User: How can a nanobody cover a site where greasy aromatic side chains lie among charged ones, without stranding polar groups away from water? The target is a MafI family immunity protein from Pseudomonadota, possibly just one domain of it.

Target: MENEIQRTIISLIQRFRGRLADELLDDYQSTAEHGEWGVAFENLCEQLFEFDVFPSEQEFQNICELGESMKIDPQKWCFLAPPKS

Starting nanobody: QVQLVESGGGLVQAGGSLRLSCAASGYISSLYNTGWFRQAPGKEREGVAAMKLIDDSTLYADSVKGRFTISRDKGKNTVYLQMDSLKPEDTATYYCAALEVDSSYSYDWHWGQGTQVTVSS

Backbone model:
């Protein structure tokens, strides 16, 4: 269960290579590898907003599933839902 | 249901200023993000400014940084776009938008009908 969350967070972080700076993503990956999964998740979501990066619909569903599994307040990620084209 | 009503558009000389308003009504407690978008003829709609409603943090398109300011009045459920130092390339239809997300994580972007901003040289 906990190893699954860590793998899922790291997989999510990797999806944003090319859209966020590698140094940010490396930092979040390291944070998750040291067991700070909520911190890594919330930092990723904040930086996606800060740099105007909207996740795809699938990526947003993955974000929702992670946030819910970690019982993080939806206000920490729901602002990322992408505009539909 | 959320309804957005924009106002404040018009014709202005280059270098001038306009203030756009977006009044929100209906069920507002499920809104997570708000912002301004614009679309010039023959171009795709682009984001101009956005605000995350949990903490009022903001972001701006590079083309408007230092010239445009997004703000809100919580008591009036109104979002503003202050546009200073306007350029002819800012000419577009400006749209207010707000993101609603429900408890099942279904989401919907609500859009105003748009207000025209025309900047003459």
């Amino acid at each position: 269960m906990e190893n699954e969350i860590q793998r899922t967070i790291i997989s999510l972080i990797q999806r944003f290579r090319g859209r966020l700076a590698d140094e940010l993503l490396d930092d979040y990956q390291s944070t998750a590898e040291h067991g700070e999964w909520g911190v890594a998740f919330e930092n990723l979501c904040e930086q996606l907003f800060e740099f105007d990066v909207f996740p795809s619909e699938q990526e947003f569903q993955n974000i929702c599933e992670l946030g819910e599994s970690m019982k993080i307040d939806p206000q920490k990620w729901c602002f990322l839902a992408p505009p539909k084209s | 249901q959320v309804q957005l009503v924009e106002s404040g558009g018009g014709l202005v000389q280059a270098g001038g200023s306009l203030r756009l308003s977006c009044a929100a009504s209906g069920y507002i407690s499920s809104l997570y993000n708000t912002g301004w978008f614009r679309q010039a003829p023959g171009k795709e709609r682009e984001g101009v400014a956005a605000m995350k409603l949990i903490d009022d943090s903001t972001l701006y398109a590079d083309s408007v940084k230092g010239r445009f300011t997004i703000s809100r009045d919580k008591g009036k459920n109104t979002v503003y776009l202050q546009m200073d130092s306007l350029k002819p390339e800012d000419t577009a239809t400006y749209y207010c938008a707000a993101l609603e997300v429900d408890s099942s994580y279904s989401y919907d972007w609500h859009w105003g009908q748009g207000t025209q901003v025309t900047v003459s040289s």

Expert: It has to match both shape and chemistry, using its three CDR loops and the framework beneath them. All structures and binding outcomes here are computed, not measured. Numbering runs sequentially along each chain, without an antibody scheme.

User: Does Val101Arg with Tyr105Pro hurt or help predicted binding?

Expert: It hurts, so the starting design stays. In CDR3, Val101 rests on target Cys78, and Tyr105 on target Cys64, Glu68, Pro74 and Trp77. The variant cannot be placed reliably. Added charge or a lost ring could spoil that packing, but the swaps cannot be separated.

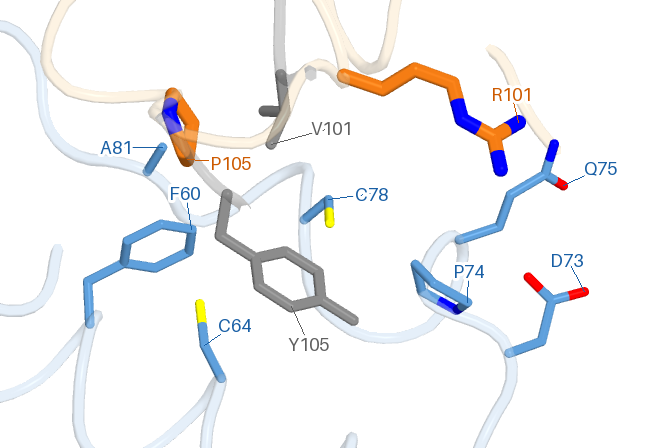
Val101Arg and Tyr105Pro laid onto the earlier pose near target Cys64, Pro74 and Cys78, with old side chains gray, new ones orange and target residues blue. Each close-up shows one of several predicted models, with close polar atoms joined by dashes; the description keeps to bonds found in a majority of the models.

User: What would you anticipate from Ile54Ser?

Expert: A predicted decline, so it is set aside. Ile54 in CDR2 leans against target Gln75. The smaller, polar serine may offer less packing, though this design has no dependable pose to show it.

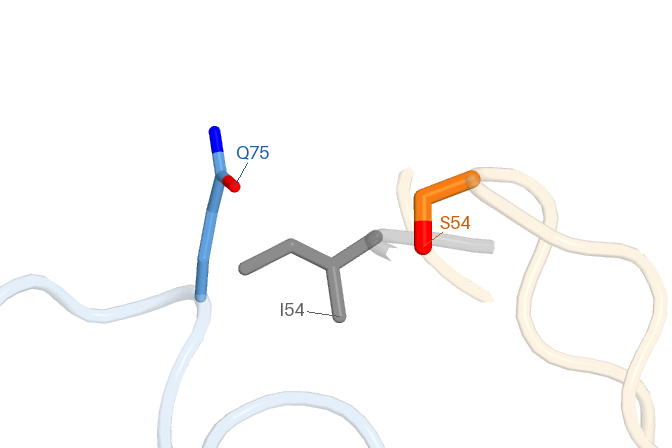
Ile54Ser beside target Gln75.

User: Can Leu53Asn out-bind the starting design?

Expert: No, it is predicted to fall short. Leu53 in CDR2 has no lasting target contact, and the variant's placement is uncertain, so contacts leave this unexplained.

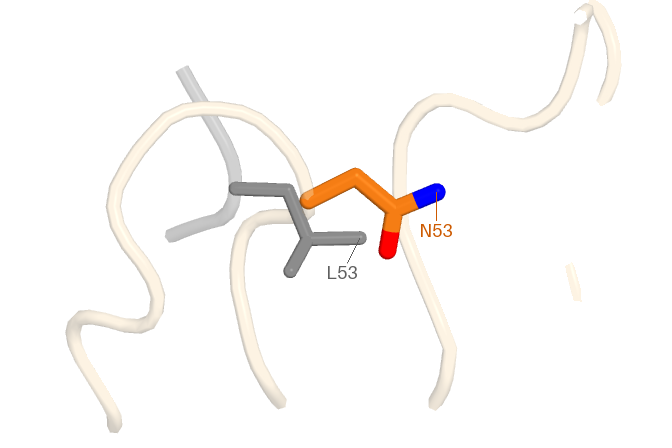
Leu53Asn, with no target residue close enough to draw.

User: Would Ala50Leu disrupt binding?

Expert: No, it greatly enhances predicted binding and is carried forward. Ala50 in CDR2 meets only target Phe49, whereas leucine also reaches target Phe54. The longer hydrocarbon probably fills space beside these rings and shields them from water.

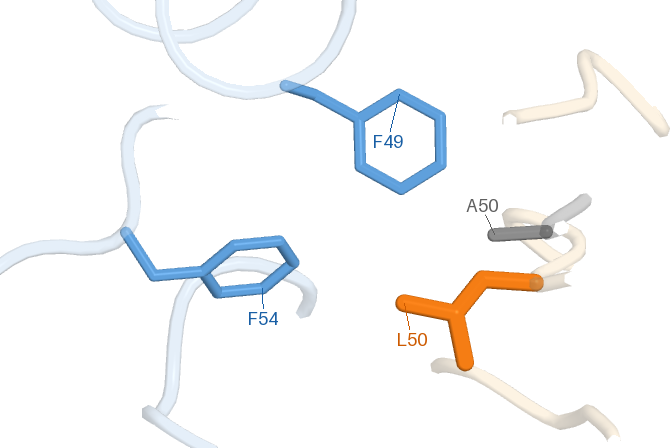
Ala50Leu with target Phe49 and Phe54.

User: Is Leu99Gly affinity-enhancing, affinity-reducing or neutral?

Expert: Affinity-reducing in the prediction, so leucine stays. Leu99 in CDR3 lies against target Phe79 and Ala81, while glycine holds no steady contact. The pose shifts, and binder Tyr107 picks up target Cys64 and Cys78, but the new contacts apparently cannot offset the lost packing.

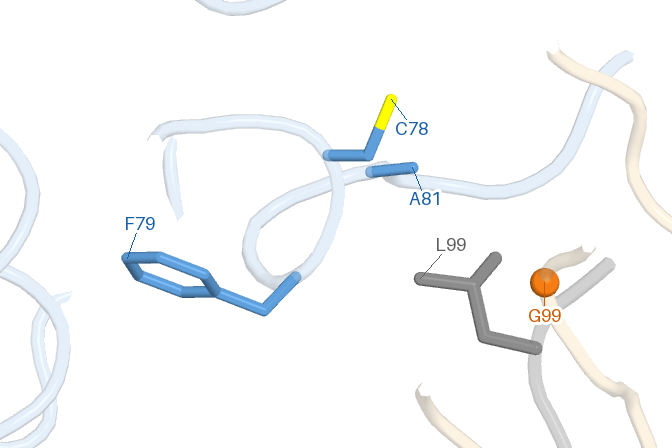
Leu99Gly near target Cys78, Phe79 and Ala81.

User: Should I expect Lys52Leu with Leu53Asn to leave binding intact, or change it?

Expert: Expect a change for the better, and both CDR2 swaps are kept. Lys52 forms a salt bridge with target Glu46 and touches target Phe49 and Phe79. Leucine retains only Phe79, while Asn53 gains a backbone hydrogen bond to target Gln75. The pose shifts, with binder Leu50 trading target Phe54 for Phe79. Since Leu53Asn alone fares worse in the starting design, the gain may come from Leu52 or from the combination.

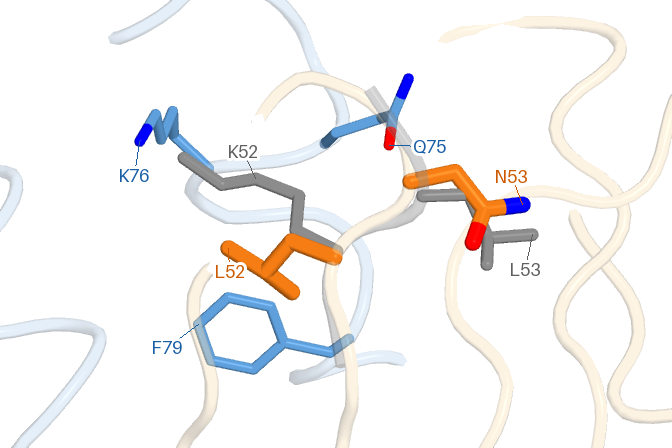
Lys52Leu and Leu53Asn near target Gln75, Lys76 and Phe79, with the old binder laid onto the new pose.

User: Does Ile54Ser with Tyr107Trp hurt or help?

Expert: It helps predicted binding, and both are carried forward. In CDR3, Tyr107 touches only target Phe60 at this stage, while tryptophan also covers target Pro74, Trp77 and Cys78. Binder Ser54 still meets target Gln75, but loses isoleucine's backbone hydrogen bond there and its contact with target Asp73. The broader ring plausibly suits this hydrophobic patch, although no design tests that swap alone.

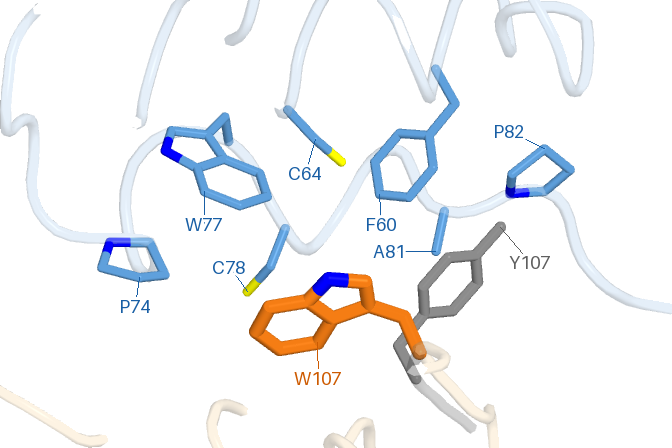
Tyr107Trp among target Phe60, Pro74, Trp77 and Cys78.

User: What outcome would you anticipate for Ser29Val?

Expert: A large predicted decline, so serine stays. Neither residue at this CDR1 position keeps hold of the target. Binder Tyr32 loses target Pro74, but that hardly explains so large a drop.

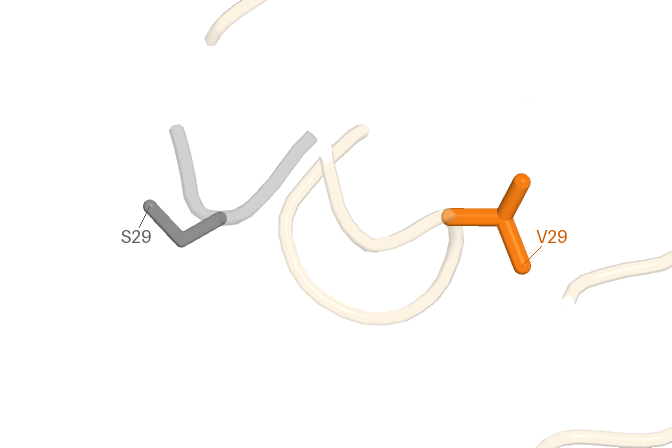
Ser29Val, with the old binder laid onto the new pose and no target residue near enough to draw.

User: Can Leu31Tyr out-bind the best design so far?

Expert: No, its computed binding is weaker. This CDR1 position lacks a stable target contact with either side chain. Binder Ser54 slips off target Gln75, so the effect may be indirect.

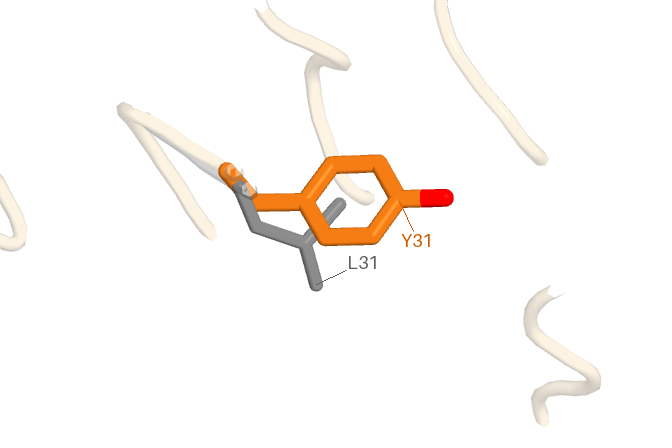
Leu31Tyr, with no target residue within drawing range.

User: Would Trp107Tyr with Trp109Ile disrupt binding?

Expert: Yes, predicted binding suffers, and both CDR3 tryptophans stay. Trp109 lies against target Phe79 and Pro83 and hydrogen-bonds to the backbone of target Ala81, a residue isoleucine only grazes. Binder Tyr107 keeps target Phe60 and Cys78, loses Pro74, adds Cys64 and Ala81, and hydrogen-bonds to Trp77. With tyrosine still well engaged, losing Trp109 seems the likelier cost, though the pair does not isolate it.

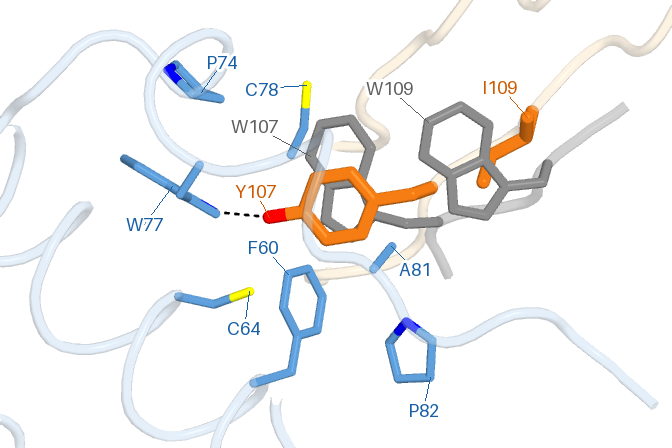
Trp107Tyr and Trp109Ile near target Phe60, Trp77, Cys78 and Ala81.

User: How would you classify the effect of Leu59Phe on affinity?

Expert: As strongly affinity-reducing in the prediction, so it is dropped. Leu59 in CDR2 nestles against target Glu46, Phe49 and Phe79. Phenylalanine yields no trustworthy pose. Its rigid ring may be too bulky for a space that leucine fits, even with aromatic neighbors.

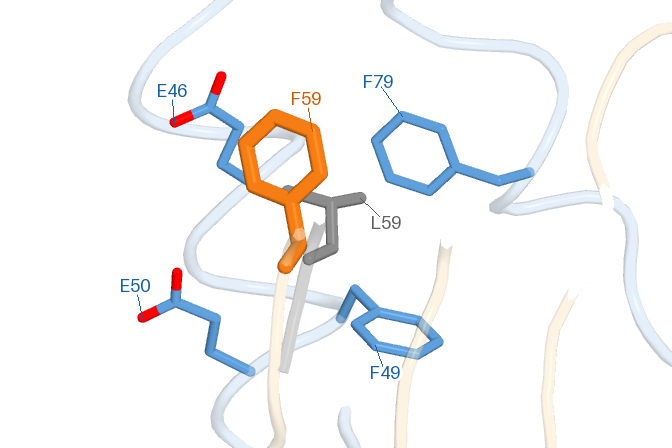
Leu59Phe laid onto the earlier pose beside target Glu46, Phe49, Glu50 and Phe79.

User: Should Ser106Arg leave binding intact, or change it?

Expert: It changes modelled binding for the better and is kept. Ser106 in CDR3 just brushes target Lys84. Arginine puts a positive charge near that lysine, which would ordinarily repel, and binder Tyr32 loses target Pro74. These contacts do not account for the gain.

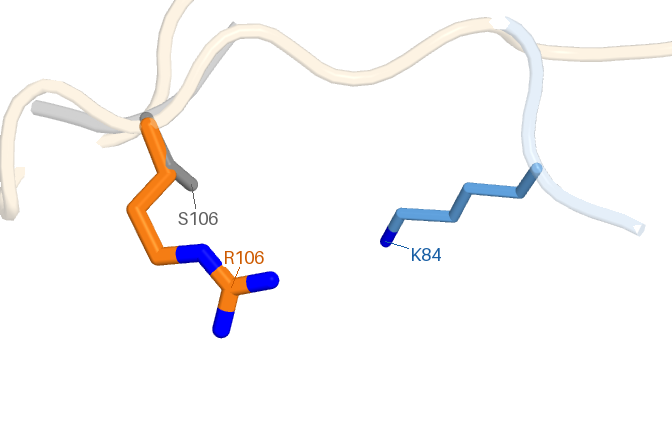
Ser106Arg beside target Lys84.

User: Say whether Asn33Arg with Asp108Thr hurts or helps.

Expert: It hurts predicted binding badly, and neither is kept. Asn33 in CDR1 skims target Cys78 and Phe79, whereas arginine reaches target Phe49 and Phe54 and hydrogen-bonds to the Phe79 backbone. In CDR3, Thr108 loses aspartate's faint contact with target Lys84. The pose shifts, and binder Leu50 leaves target Phe49. Arginine may displace useful packing, but either swap could contribute.

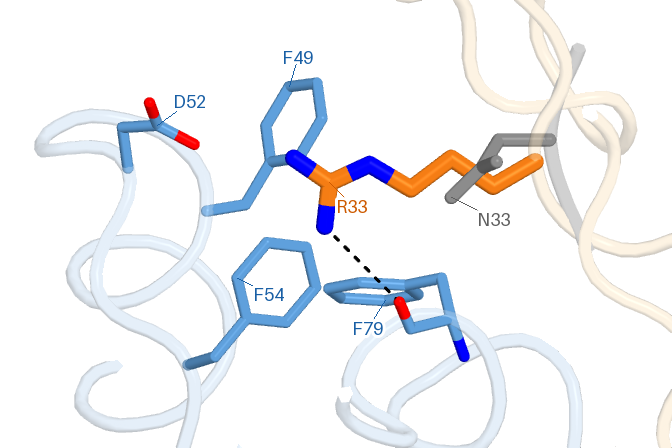
Asn33Arg near target Phe49, Phe54 and Phe79, with the old binder laid onto the new pose.

User: What would you anticipate with Leu99Ala?

Expert: A decline in computed binding, so leucine remains. Binder Leu99 now sits against target Cys78, which alanine scarcely reaches. Binder Tyr32 and Ser54 gain contacts, yet, as with glycine, shortening this side chain seems to remove valuable hydrophobic packing.

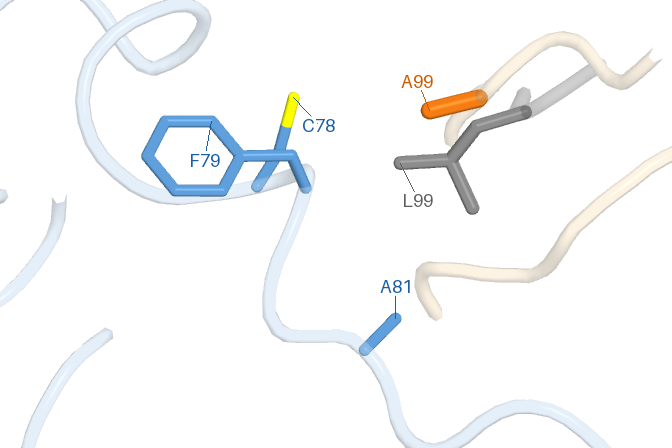
Leu99Ala near target Cys78, Phe79 and Ala81.

User: Can Asn33Phe out-bind the best design so far?

Expert: No, it falls short in the prediction. Where binder Asn33 lightly touches target Cys78 and Phe79, phenylalanine presses on target Pro74, Trp77 and Cys78 in a different pose. Binder Trp107 covers that patch in the best design so far. Like arginine, the large ring may force a less favorable arrangement.

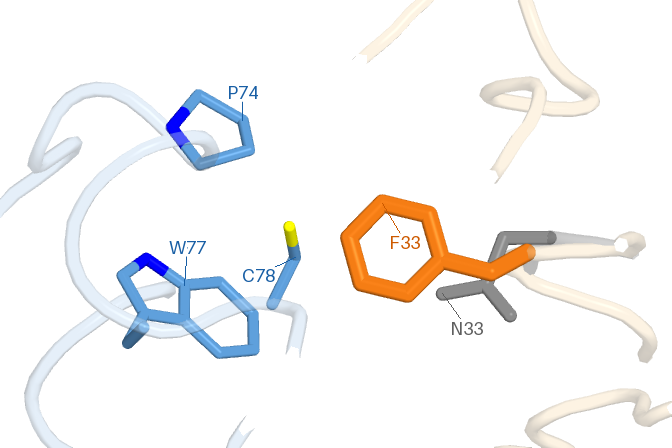
Asn33Phe near target Pro74, Trp77 and Cys78, with the old binder laid onto the new pose.

User: Would Leu52Ser with Trp107Phe disrupt binding?

Expert: Yes, predicted binding is severely disrupted, and neither is kept. Binder Leu52 only grazes target Gln75 and Phe79. Serine hydrogen-bonds to Gln75, while binder Tyr32 loses its backbone bond there and Ser54 gains one. Binder Phe107 keeps target Phe60, Trp77 and Cys78 but loses Pro74. The smaller ring, the rearranged hydrogen bonds, or both could be responsible.

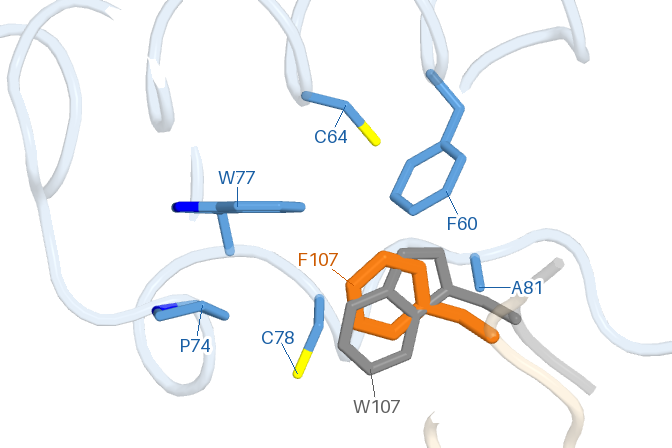
Trp107Phe among target Phe60, Pro74, Trp77 and Cys78.

User: Which design is best overall?

Expert: The one carrying Ala50Leu, Lys52Leu, Leu53Asn, Ile54Ser, Ser106Arg and Tyr107Trp, which is predicted to bind far better than the start.

Final nanobody: QVQLVESGGGLVQAGGSLRLSCAASGYISSLYNTGWFRQAPGKEREGVALMLNSDDSTLYADSVKGRFTISRDKGKNTVYLQMDSLKPEDTATYYCAALEVDSSYRWDWHWGQGTQVTVSS

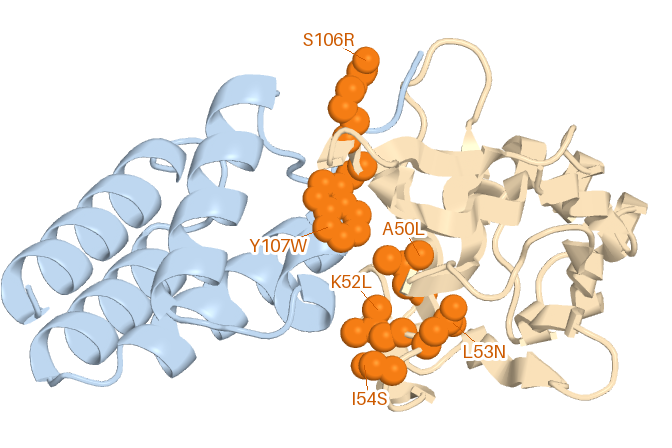
The whole final complex, with the target pale blue, the binder pale orange and side chains that differ from the start as orange spheres.

User: What does this target want from a binder?

Expert: The predictions favor hydrophobic side chains sized to each patch. Binder Leu50 and Leu59 cover target Phe49 and Phe79, and binder Leu99 covers target Cys78. Tryptophan is favored at binder position 107, across target Phe60, Pro74, Trp77 and Cys78, and at 109, against target Phe79 and Ala81, although the evidence for both comes from paired swaps.

Polar contacts surround this packing. Binder Tyr32 and Asn53 make backbone hydrogen bonds to target Gln75, and binder Trp109 bonds to the backbone of target Ala81. In the binder's framework, untested by any swap, Lys65 forms a salt bridge with target Glu50, and Phe37 rests on target Phe54 and Pro83. Charge pairing alone is a poor guide, since favored designs give up the salt bridge of binder Lys52 and place binder Arg106 near a lysine.

On the binder, the predictions disfavor shrinking Leu99, putting phenylalanine at 59 and, probably, adding bulk at 33. They also disfavor Ser29Val and Leu31Tyr, so positions without target contacts are not automatically free to change. Finally, Leu53Asn and Ile54Ser each lose alone yet belong to the best design, so a swap needs judging alongside its neighbors.